The binder covers a patch of a plastocyanin/azurin family copper-binding protein from Pseudomonadota, where a stretch of acidic and aromatic residues runs from a loop into a strand, with a second loop alongside. The binder is a nanobody (VHH) of 118 residues. All structures and binding effects described here come from computation, and none has been measured.

Target sequence: MLNKSITIFIAFLLSLSASANEMANVSIKKFEFIPKEITVKKGTKIRWTNNEKRQYHNVWFEEQGVPEPDYFFPEEYFEMEFNEVGTFPYRCGPHPKMTGVVIVTD

Starting nanobody sequence: EVQLQESGGGLVQAGGSLRLSCAASGSGASTNYMGWYRQAPGKQREVVAVINKDGNAAYVDSVKGRFTISRDNAKNTVYLQMNSLKPEDTAVYYCNVRLGASPPDREWGKGTLVTVSS

Here is the predicted structure of the unmutated complex.
Amino acid sequence: MLNKSITIFIAFLLSLSASANEMANVSIKKFEFIPKEITVKKGTKIRWTNNEKRQYHNVWFEEQGVPEPDYFFPEEYFEMEFNEVGTFPYRCGPHPKMTGVVIVTD
Amino acid sequence: EVQLQESGGGLVQAGGSLRLSCAASGSGASTNYMGWYRQAPGKQREVVAVINKDGNAAYVDSVKGRFTISRDNAKNTVYLQMNSLKPEDTAVYYCNVRLGASPPDREWGKGTLVTVSS
């Protein structure tokens, strides 16, 4: 009776430690963030992949007061982890009409 | 580890030309993107031009039509031909290689000074 309870508890704890890696994806193509709006849970890492042929971009959370980040080129990606609940608009620096939003929930 | 050796900087009069070279060596030197950045006094480092291993290039607008980036994949060397130089082009020019597909995975050269006199 006691041994069955301990075994189940140990297996459950190992399962919990393996679930820390949430990843979401945004594609960049034709001067658009796809999807334009993405909703993720707190702790999610988002990868932006540049799927253009010849165009560089960045992902700039300008309203957060951060400096404009460096560019990434076709076949490259940019990653960021989101650990705060909120709504985070962003844009490409060189392309001001190229906008997106990250919505982070509990 | 990748090591970068820049050459070709110097003093030139406005309207002149220079050719920069950067040879990459060491483990991982055969990378997808190579390029040039520059930093003028009191300014942030900015991209000038980049080129991938297939020869696809991108340029900042202020140098389009004046600068040409090229590479020799067999030598792991990137070149920047700078024509019609202006005093505004005065900067330290840094070679850059991308070690992976993410911006933090990159290496920089020590830089080569380009001075364009009026």

Residues are numbered sequentially along each chain, without an antibody numbering scheme. On the target, the patch comprises loop residues R54, Q55, Y56, E68 and D70 to P74, and strand residues E75, E76 and Y77. Every edit is in the binder, and each variant is made from the current lead, the best design so far, which at first is the starting nanobody.

Against the current lead, S102L is predicted to give a poorer binder. The binder's S102, in CDR3, rests against target Y77. With leucine there, no reliable bound structure emerges, so the contacts cannot explain the decline. Serine stays.

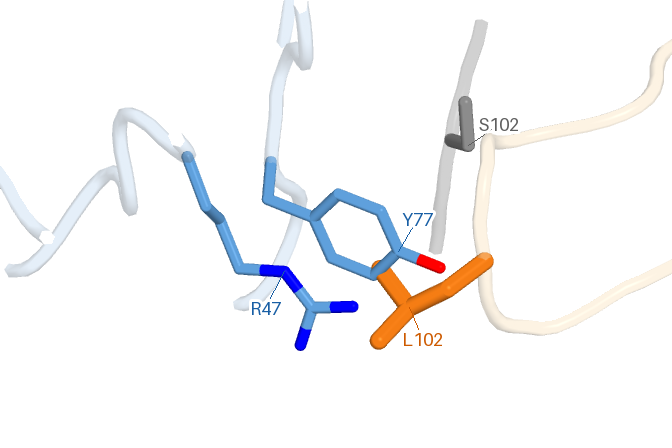
S102L laid onto the earlier design's pose near target R47 and Y77, with the old side chain gray, the new one orange and target residues blue. Throughout, dashed lines are the polar contacts of just the one model drawn; the text follows the consensus of the predictions, so the two can differ.

For binding to the target, A101R is predicted to be beneficial. Alanine at this CDR3 position already lies against target Y77 and forms a backbone-to-backbone hydrogen bond with it. Arginine keeps both contacts and adds a hydrogen bond to the backbone of target E75. Its reach and positive charge plausibly suit this acidic stretch. The variant becomes the current lead.

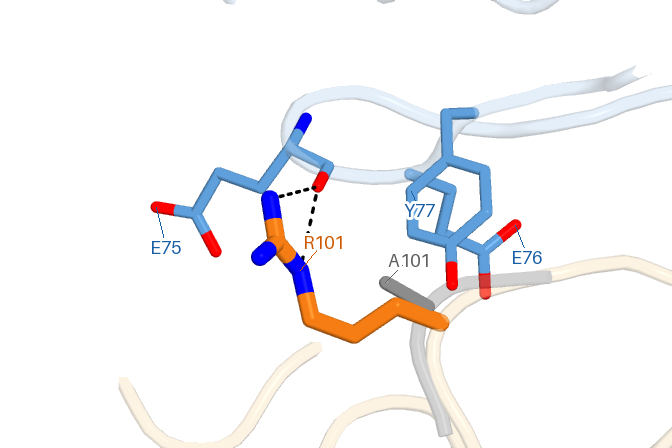
A101R beside target E75, E76 and Y77.

With A58I, affinity for the target is expected to increase. The binder's A58, in CDR2, only grazes target R54 and Y56. Isoleucine packs against both and also reaches F73 and P74, bridging the two target loops. A larger hydrophobic side chain probably fills space that alanine leaves empty. The edit is carried forward.

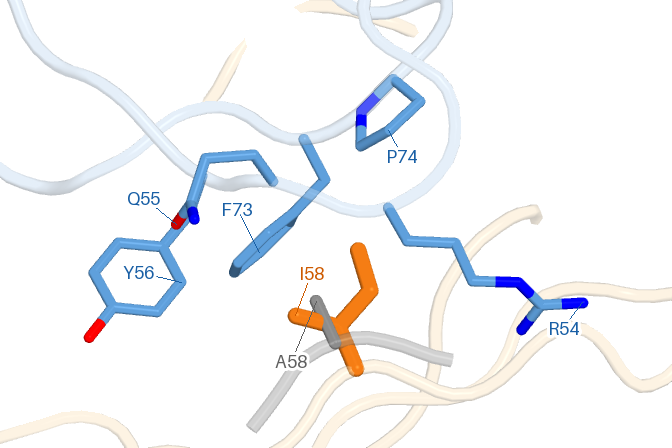
A58I among target R54, Q55, Y56, F73 and P74.

In silico, R98V/R101D/P103K should lower affinity for the target. In the current lead, CDR3 residue R98 forms salt bridges with target D70 and E76, hydrogen bonds to the Y71 backbone and packs against F73 and E76. Valine merely brushes E76. The binder's D101 holds no lasting contact, and position 103 trades target F72 for Y77.

The binder's S102 picks up a backbone bond with Y77 and its R106 gains F73 and E76, but framework residue Y37 loses target D70. Removing two arginines and adding an acid opposite an acidic surface is a likely cause, though the edits cannot be judged separately. None is kept.

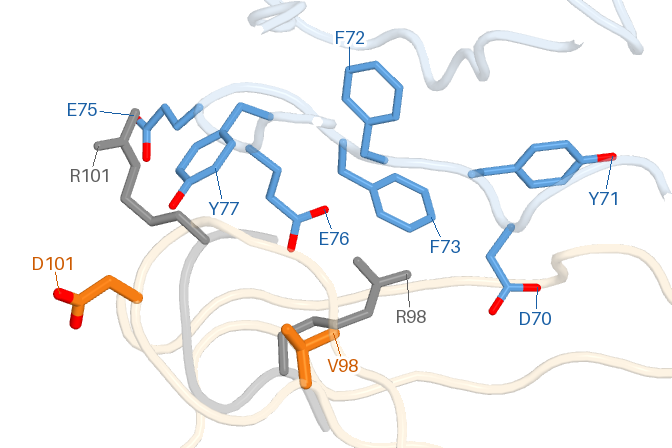
R98V and R101D along target residues D70 to Y77.

Built from the current lead, the I58L variant is predicted to be neither stronger nor weaker. Leucine retains target R54, F73 and P74 and exchanges Y56 for Q55. Hydrophobic bulk seems to matter more here than exactly where the side chain branches. Isoleucine remains.

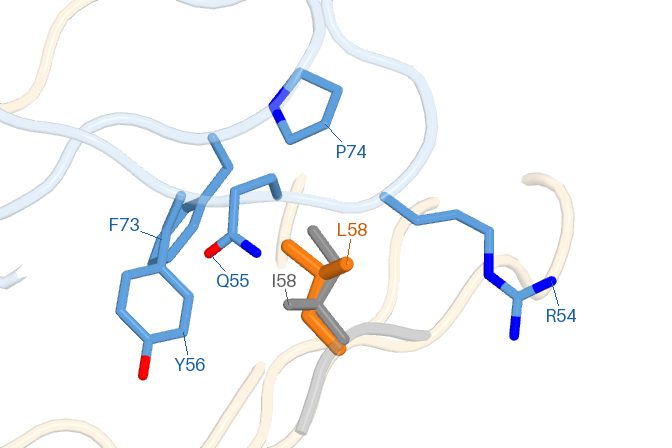
I58L beside target R54, Q55, Y56, F73 and P74.

Given R98N, modelled binding to the target drops. Short, neutral asparagine offers only a hydrogen bond to target E76 in place of arginine's salt bridges, backbone bond and packing. The binder's R106 takes up contacts with target Y71 and F73, but its Y37 loses D70 and its P103 loses F72. This single edit shows that R98 matters in its own right, probably for both length and charge, and it stays.

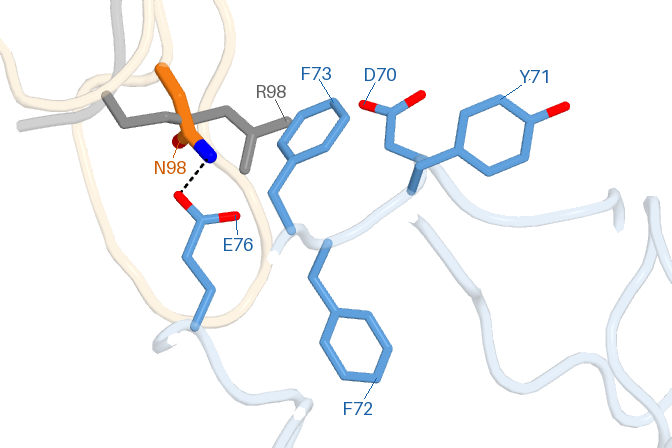
R98N facing target D70, Y71, F72, F73 and E76.

Compared with the current lead, N32R is predicted to make a better binder. This CDR1 position has only glancing contact with target E75, both before and after the edit, so the contacts do not account for the gain. General attraction between arginine and the acidic surface is one possibility. The edit joins the current lead.

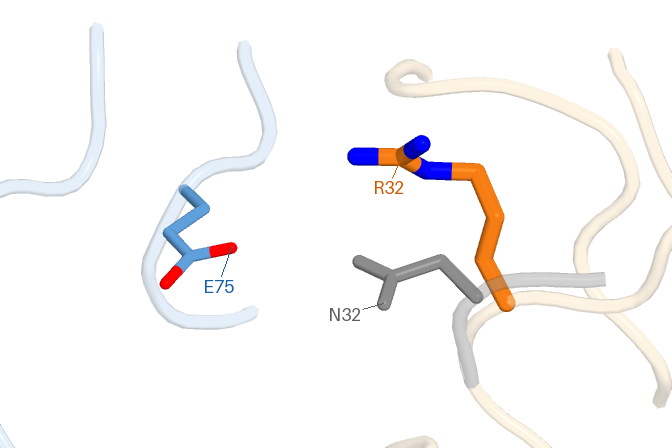
N32R near target E75.

For predicted binding, V50K is very harmful. The binder's V50, in CDR2, sits against the ring of target F73, and the lysine variant has no dependable bound pose. One inference is that a long, charged side chain is costly to bury where a compact hydrophobic one fits, even with acids nearby. Valine is retained.

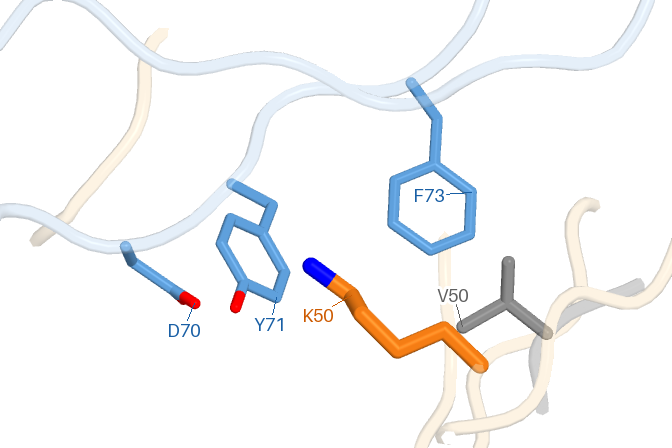
V50K near target D70, Y71 and F73.

With N56W/R98Q/S102D, affinity is expected to decrease sharply. In the current lead, the binder's N56 in CDR2 hydrogen bonds to and packs against target R54, R98 bridges target D70 and E76, and S102 touches target Y77. The variant cannot be placed on the target with confidence. The decline fits the earlier cost of replacing R98, but the bulky tryptophan or the added acid may contribute. All three edits are discarded.

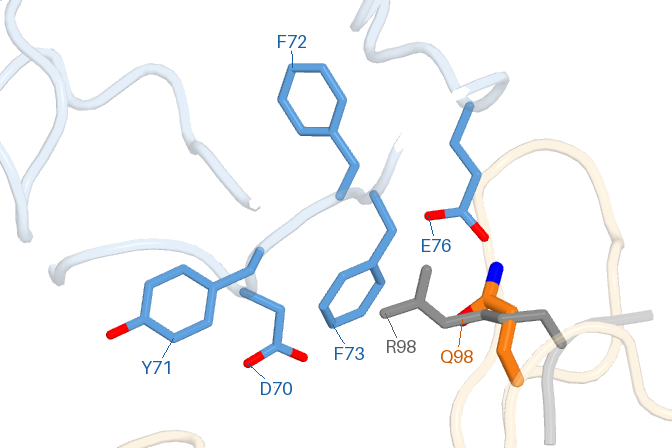
R98Q beside target D70, Y71, F72, F73 and E76.

In silico, N56D/G100S/P103A should raise affinity for the target. The binder's D56 turns a hydrogen bond with target R54 into a salt bridge. In CDR3, position 100 only skims target E76, whether glycine or serine. A103 keeps target F72, exchanges D70 for E76 and adds a backbone-to-backbone hydrogen bond with Y77, while the binder's R106 gains packing against D70.

Unlike proline, alanine has a backbone NH to donate, which could explain the new bond. This variant alone cannot assign the credit, and all three edits pass into the current lead.

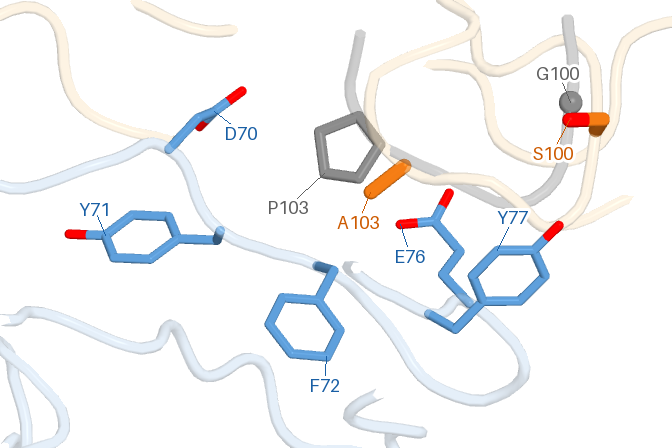
P103A and G100S near target D70, Y71, F72, E76 and Y77.

The P104A variant, built from the current lead, is predicted to be the stronger binder. Proline at this CDR3 position hardly touches target Y77, alanine makes no stable contact, and the binder's A103 stops packing against target E76. The contacts therefore offer no explanation, although removing a rigid proline might let the loop settle more comfortably. The edit is kept.

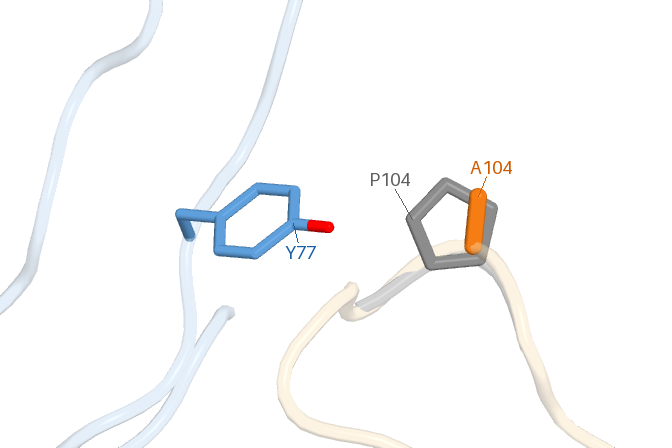
P104A near target Y77.

Given S102L on this newer lead, computed binding stays about level. Leucine maintains the contact with target Y77 and extends to E79. However, a salt bridge that the current lead now shows between its R32 and target E75 disappears, and the two changes may offset each other. The same edit was unfavorable in the starting design, so its effect appears to depend on the surrounding sequence. Serine stays.

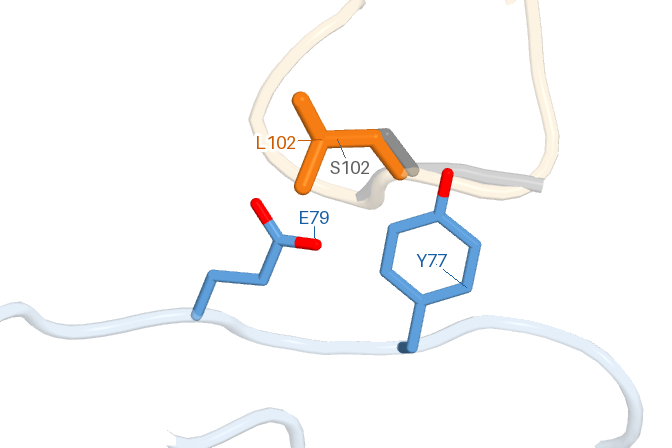
S102L beside target Y77 and E79.

Against the current lead, A103P is predicted to leave a poorer binder. Proline still packs against target F72, but the backbone hydrogen bond with Y77 is gone. This reversal isolates one of the three edits adopted together and supports the idea that position 103 needs a free backbone NH to pair with the target's strand. Alanine is retained.

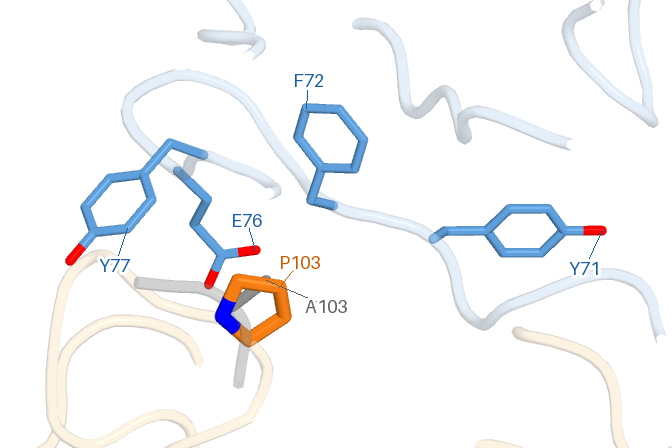
A103P near target Y71, F72, E76 and Y77.

For binding to the target, D56N is predicted to be inconsequential. The salt bridge with target R54 gives way to a faint contact at little apparent cost, perhaps because water competes for these charged groups. Taken together, the two reversals suggest that the earlier gain owed more to P103A than to N56D. The current lead keeps aspartate.

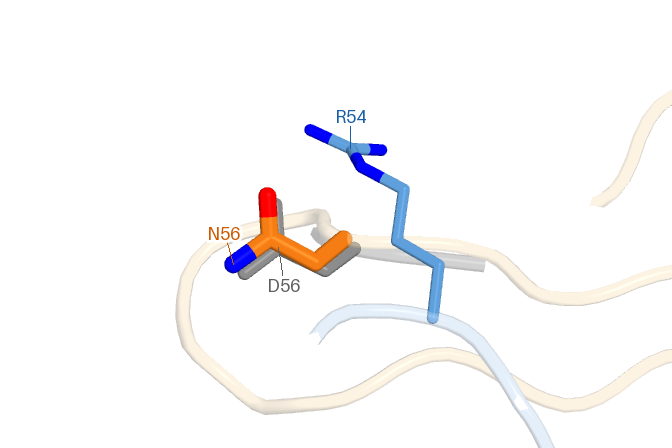
D56N opposite target R54.

With S102L/A103L/R106S, predicted affinity falls steeply. The binder's L102 touches target Y77 and E79, while L103 preserves the backbone bond with Y77 and packs against D70, F72 and F78. In contrast, S106 in CDR3 gives up arginine's salt bridge and packing with target D70. The binder's Y37 also loses D70, and its R32 loses E75.

Since S102L alone changes little in this lead, suspicion falls on the other two edits. A weakened hold on D70 is a plausible cause, but crowding by L103 cannot be excluded. The variant is set aside.

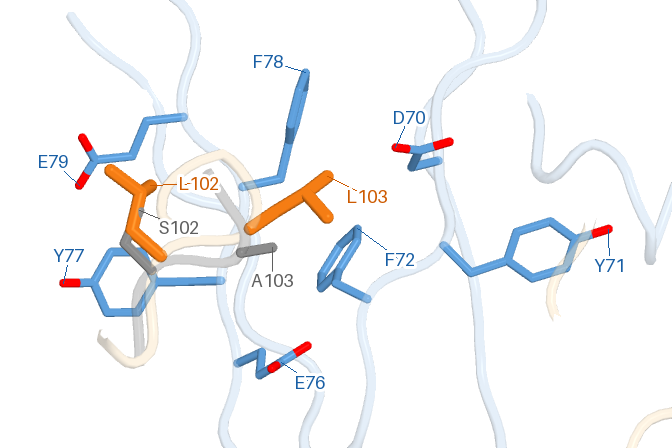
A103L and S102L beside target D70, F72, Y77, F78 and E79.

In silico, Y33E should lower affinity greatly. The binder's Y33, in CDR1, lies against target F73, P74 and E76 and hydrogen bonds to the P74 backbone. Glutamate loses all of this and puts a negative charge beside E76. The binder's R32 and Y37 also lose their partners, and new contacts from its V60, A103 and R106 do not compensate. Lost ring packing and charge repulsion probably both contribute. Tyrosine stays.

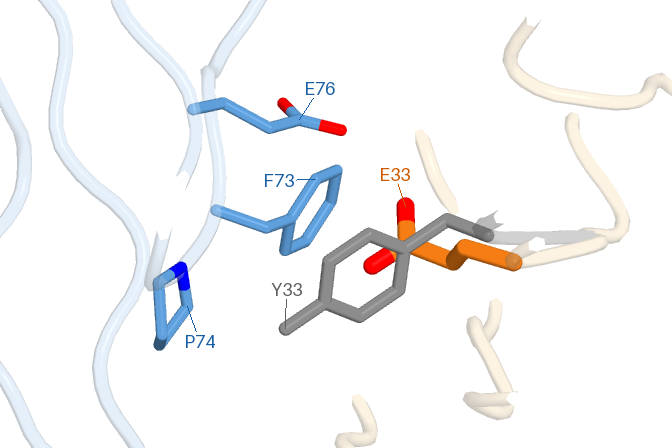
Y33E facing target F73, P74 and E76.

Made from the current lead, the R101K variant is expected to bind about equally well. Lysine keeps the packing and backbone bond with target Y77 but lacks the hydrogen bond to the E75 backbone. That bond thus looks dispensable, and the earlier benefit of arginine more likely reflects the length or positive charge the two residues share. Arginine remains.

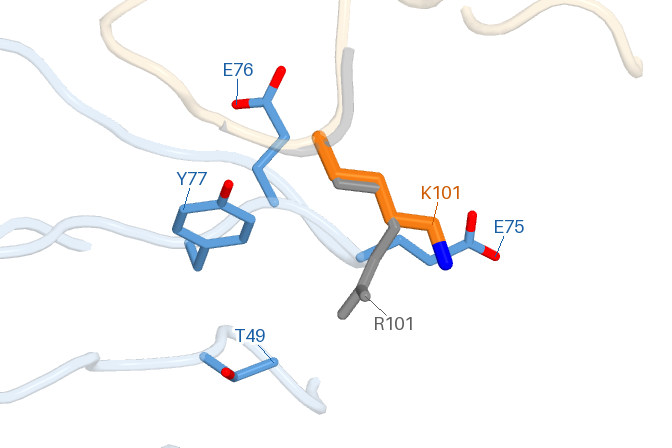
R101K near target T49, E75, E76 and Y77.

Given R32K/Y33T/S100V, modelled binding drops steeply. The binder's K32 fails to keep the salt bridge with target E75, T33 just grazes E76 in place of tyrosine's broad contact, and V100 loses what little contact serine had. Elsewhere, the binder's V60 and R106 gain contacts, but its Y37 and R98 loosen their hold on target D70 and its V47 leaves target Y56. Losing the ring at position 33 is a likely contributor, as with Y33E, though no edit is isolated here. None is adopted.

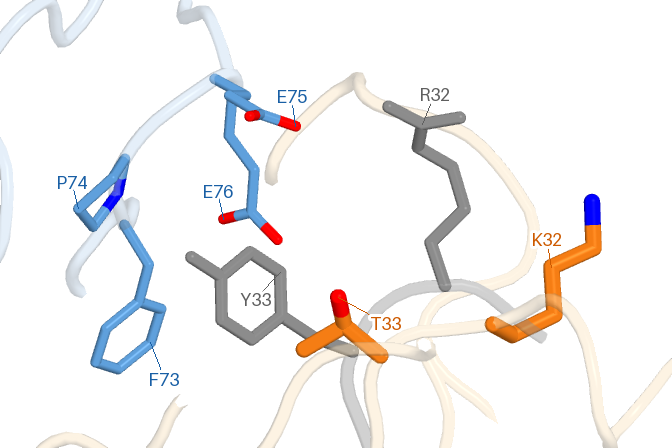
Y33T and R32K beside target F73, P74, E75 and E76.

The best design overall carries N32R/N56D/A58I/G100S/A101R/P103A/P104A. It is predicted to bind far better than the starting nanobody, with a confidently modelled interface.

Final nanobody sequence: EVQLQESGGGLVQAGGSLRLSCAASGSGASTRYMGWYRQAPGKQREVVAVINKDGDAIYVDSVKGRFTISRDNAKNTVYLQMNSLKPEDTAVYYCNVRLSRSAADREWGKGTLVTVSS

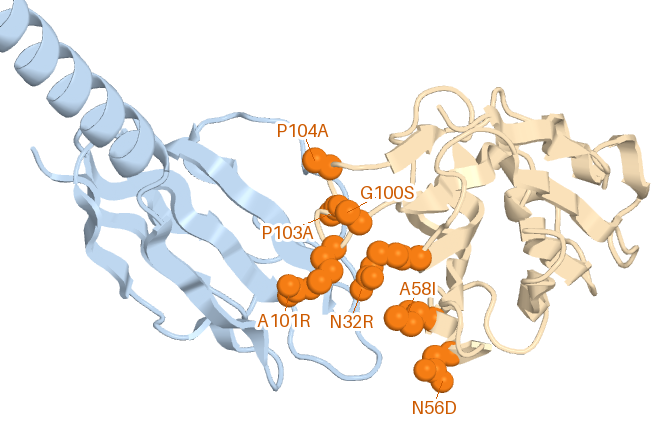
The whole final complex, with the target pale blue, the binder pale orange and side chains that differ from the start as orange spheres.

For this target, the predictions favor a hydrophobic center flanked by positive charge. At the center, the binder's Y33 covers target F73 and P74, compact V50 meets F73, and isoleucine or leucine at 58 spans the two target loops. Framework residues Y37 and V47 add contacts, although neither is tested by an edit.

Around that center, the predictions favor arginine at binder position 98 to bridge target D70 and E76, arginine at 32 near E75, and arginine or lysine at 101. R106 also pairs with D70 and looks worth keeping, though it is changed only alongside other edits. Alanine is preferred to proline at 103, where the backbone pairs with target Y77, and at 104, for less clear reasons. Aspartate and asparagine serve about equally at 56, and leucine at 102 brings no gain.

The changes to avoid, by these predictions, are shortening and neutralizing R98, replacing the Y33 ring with an acid, putting lysine at 50 and restoring proline at 103. Extra hydrophobic contacts are unlikely to pay if they come at the expense of the hold on target D70.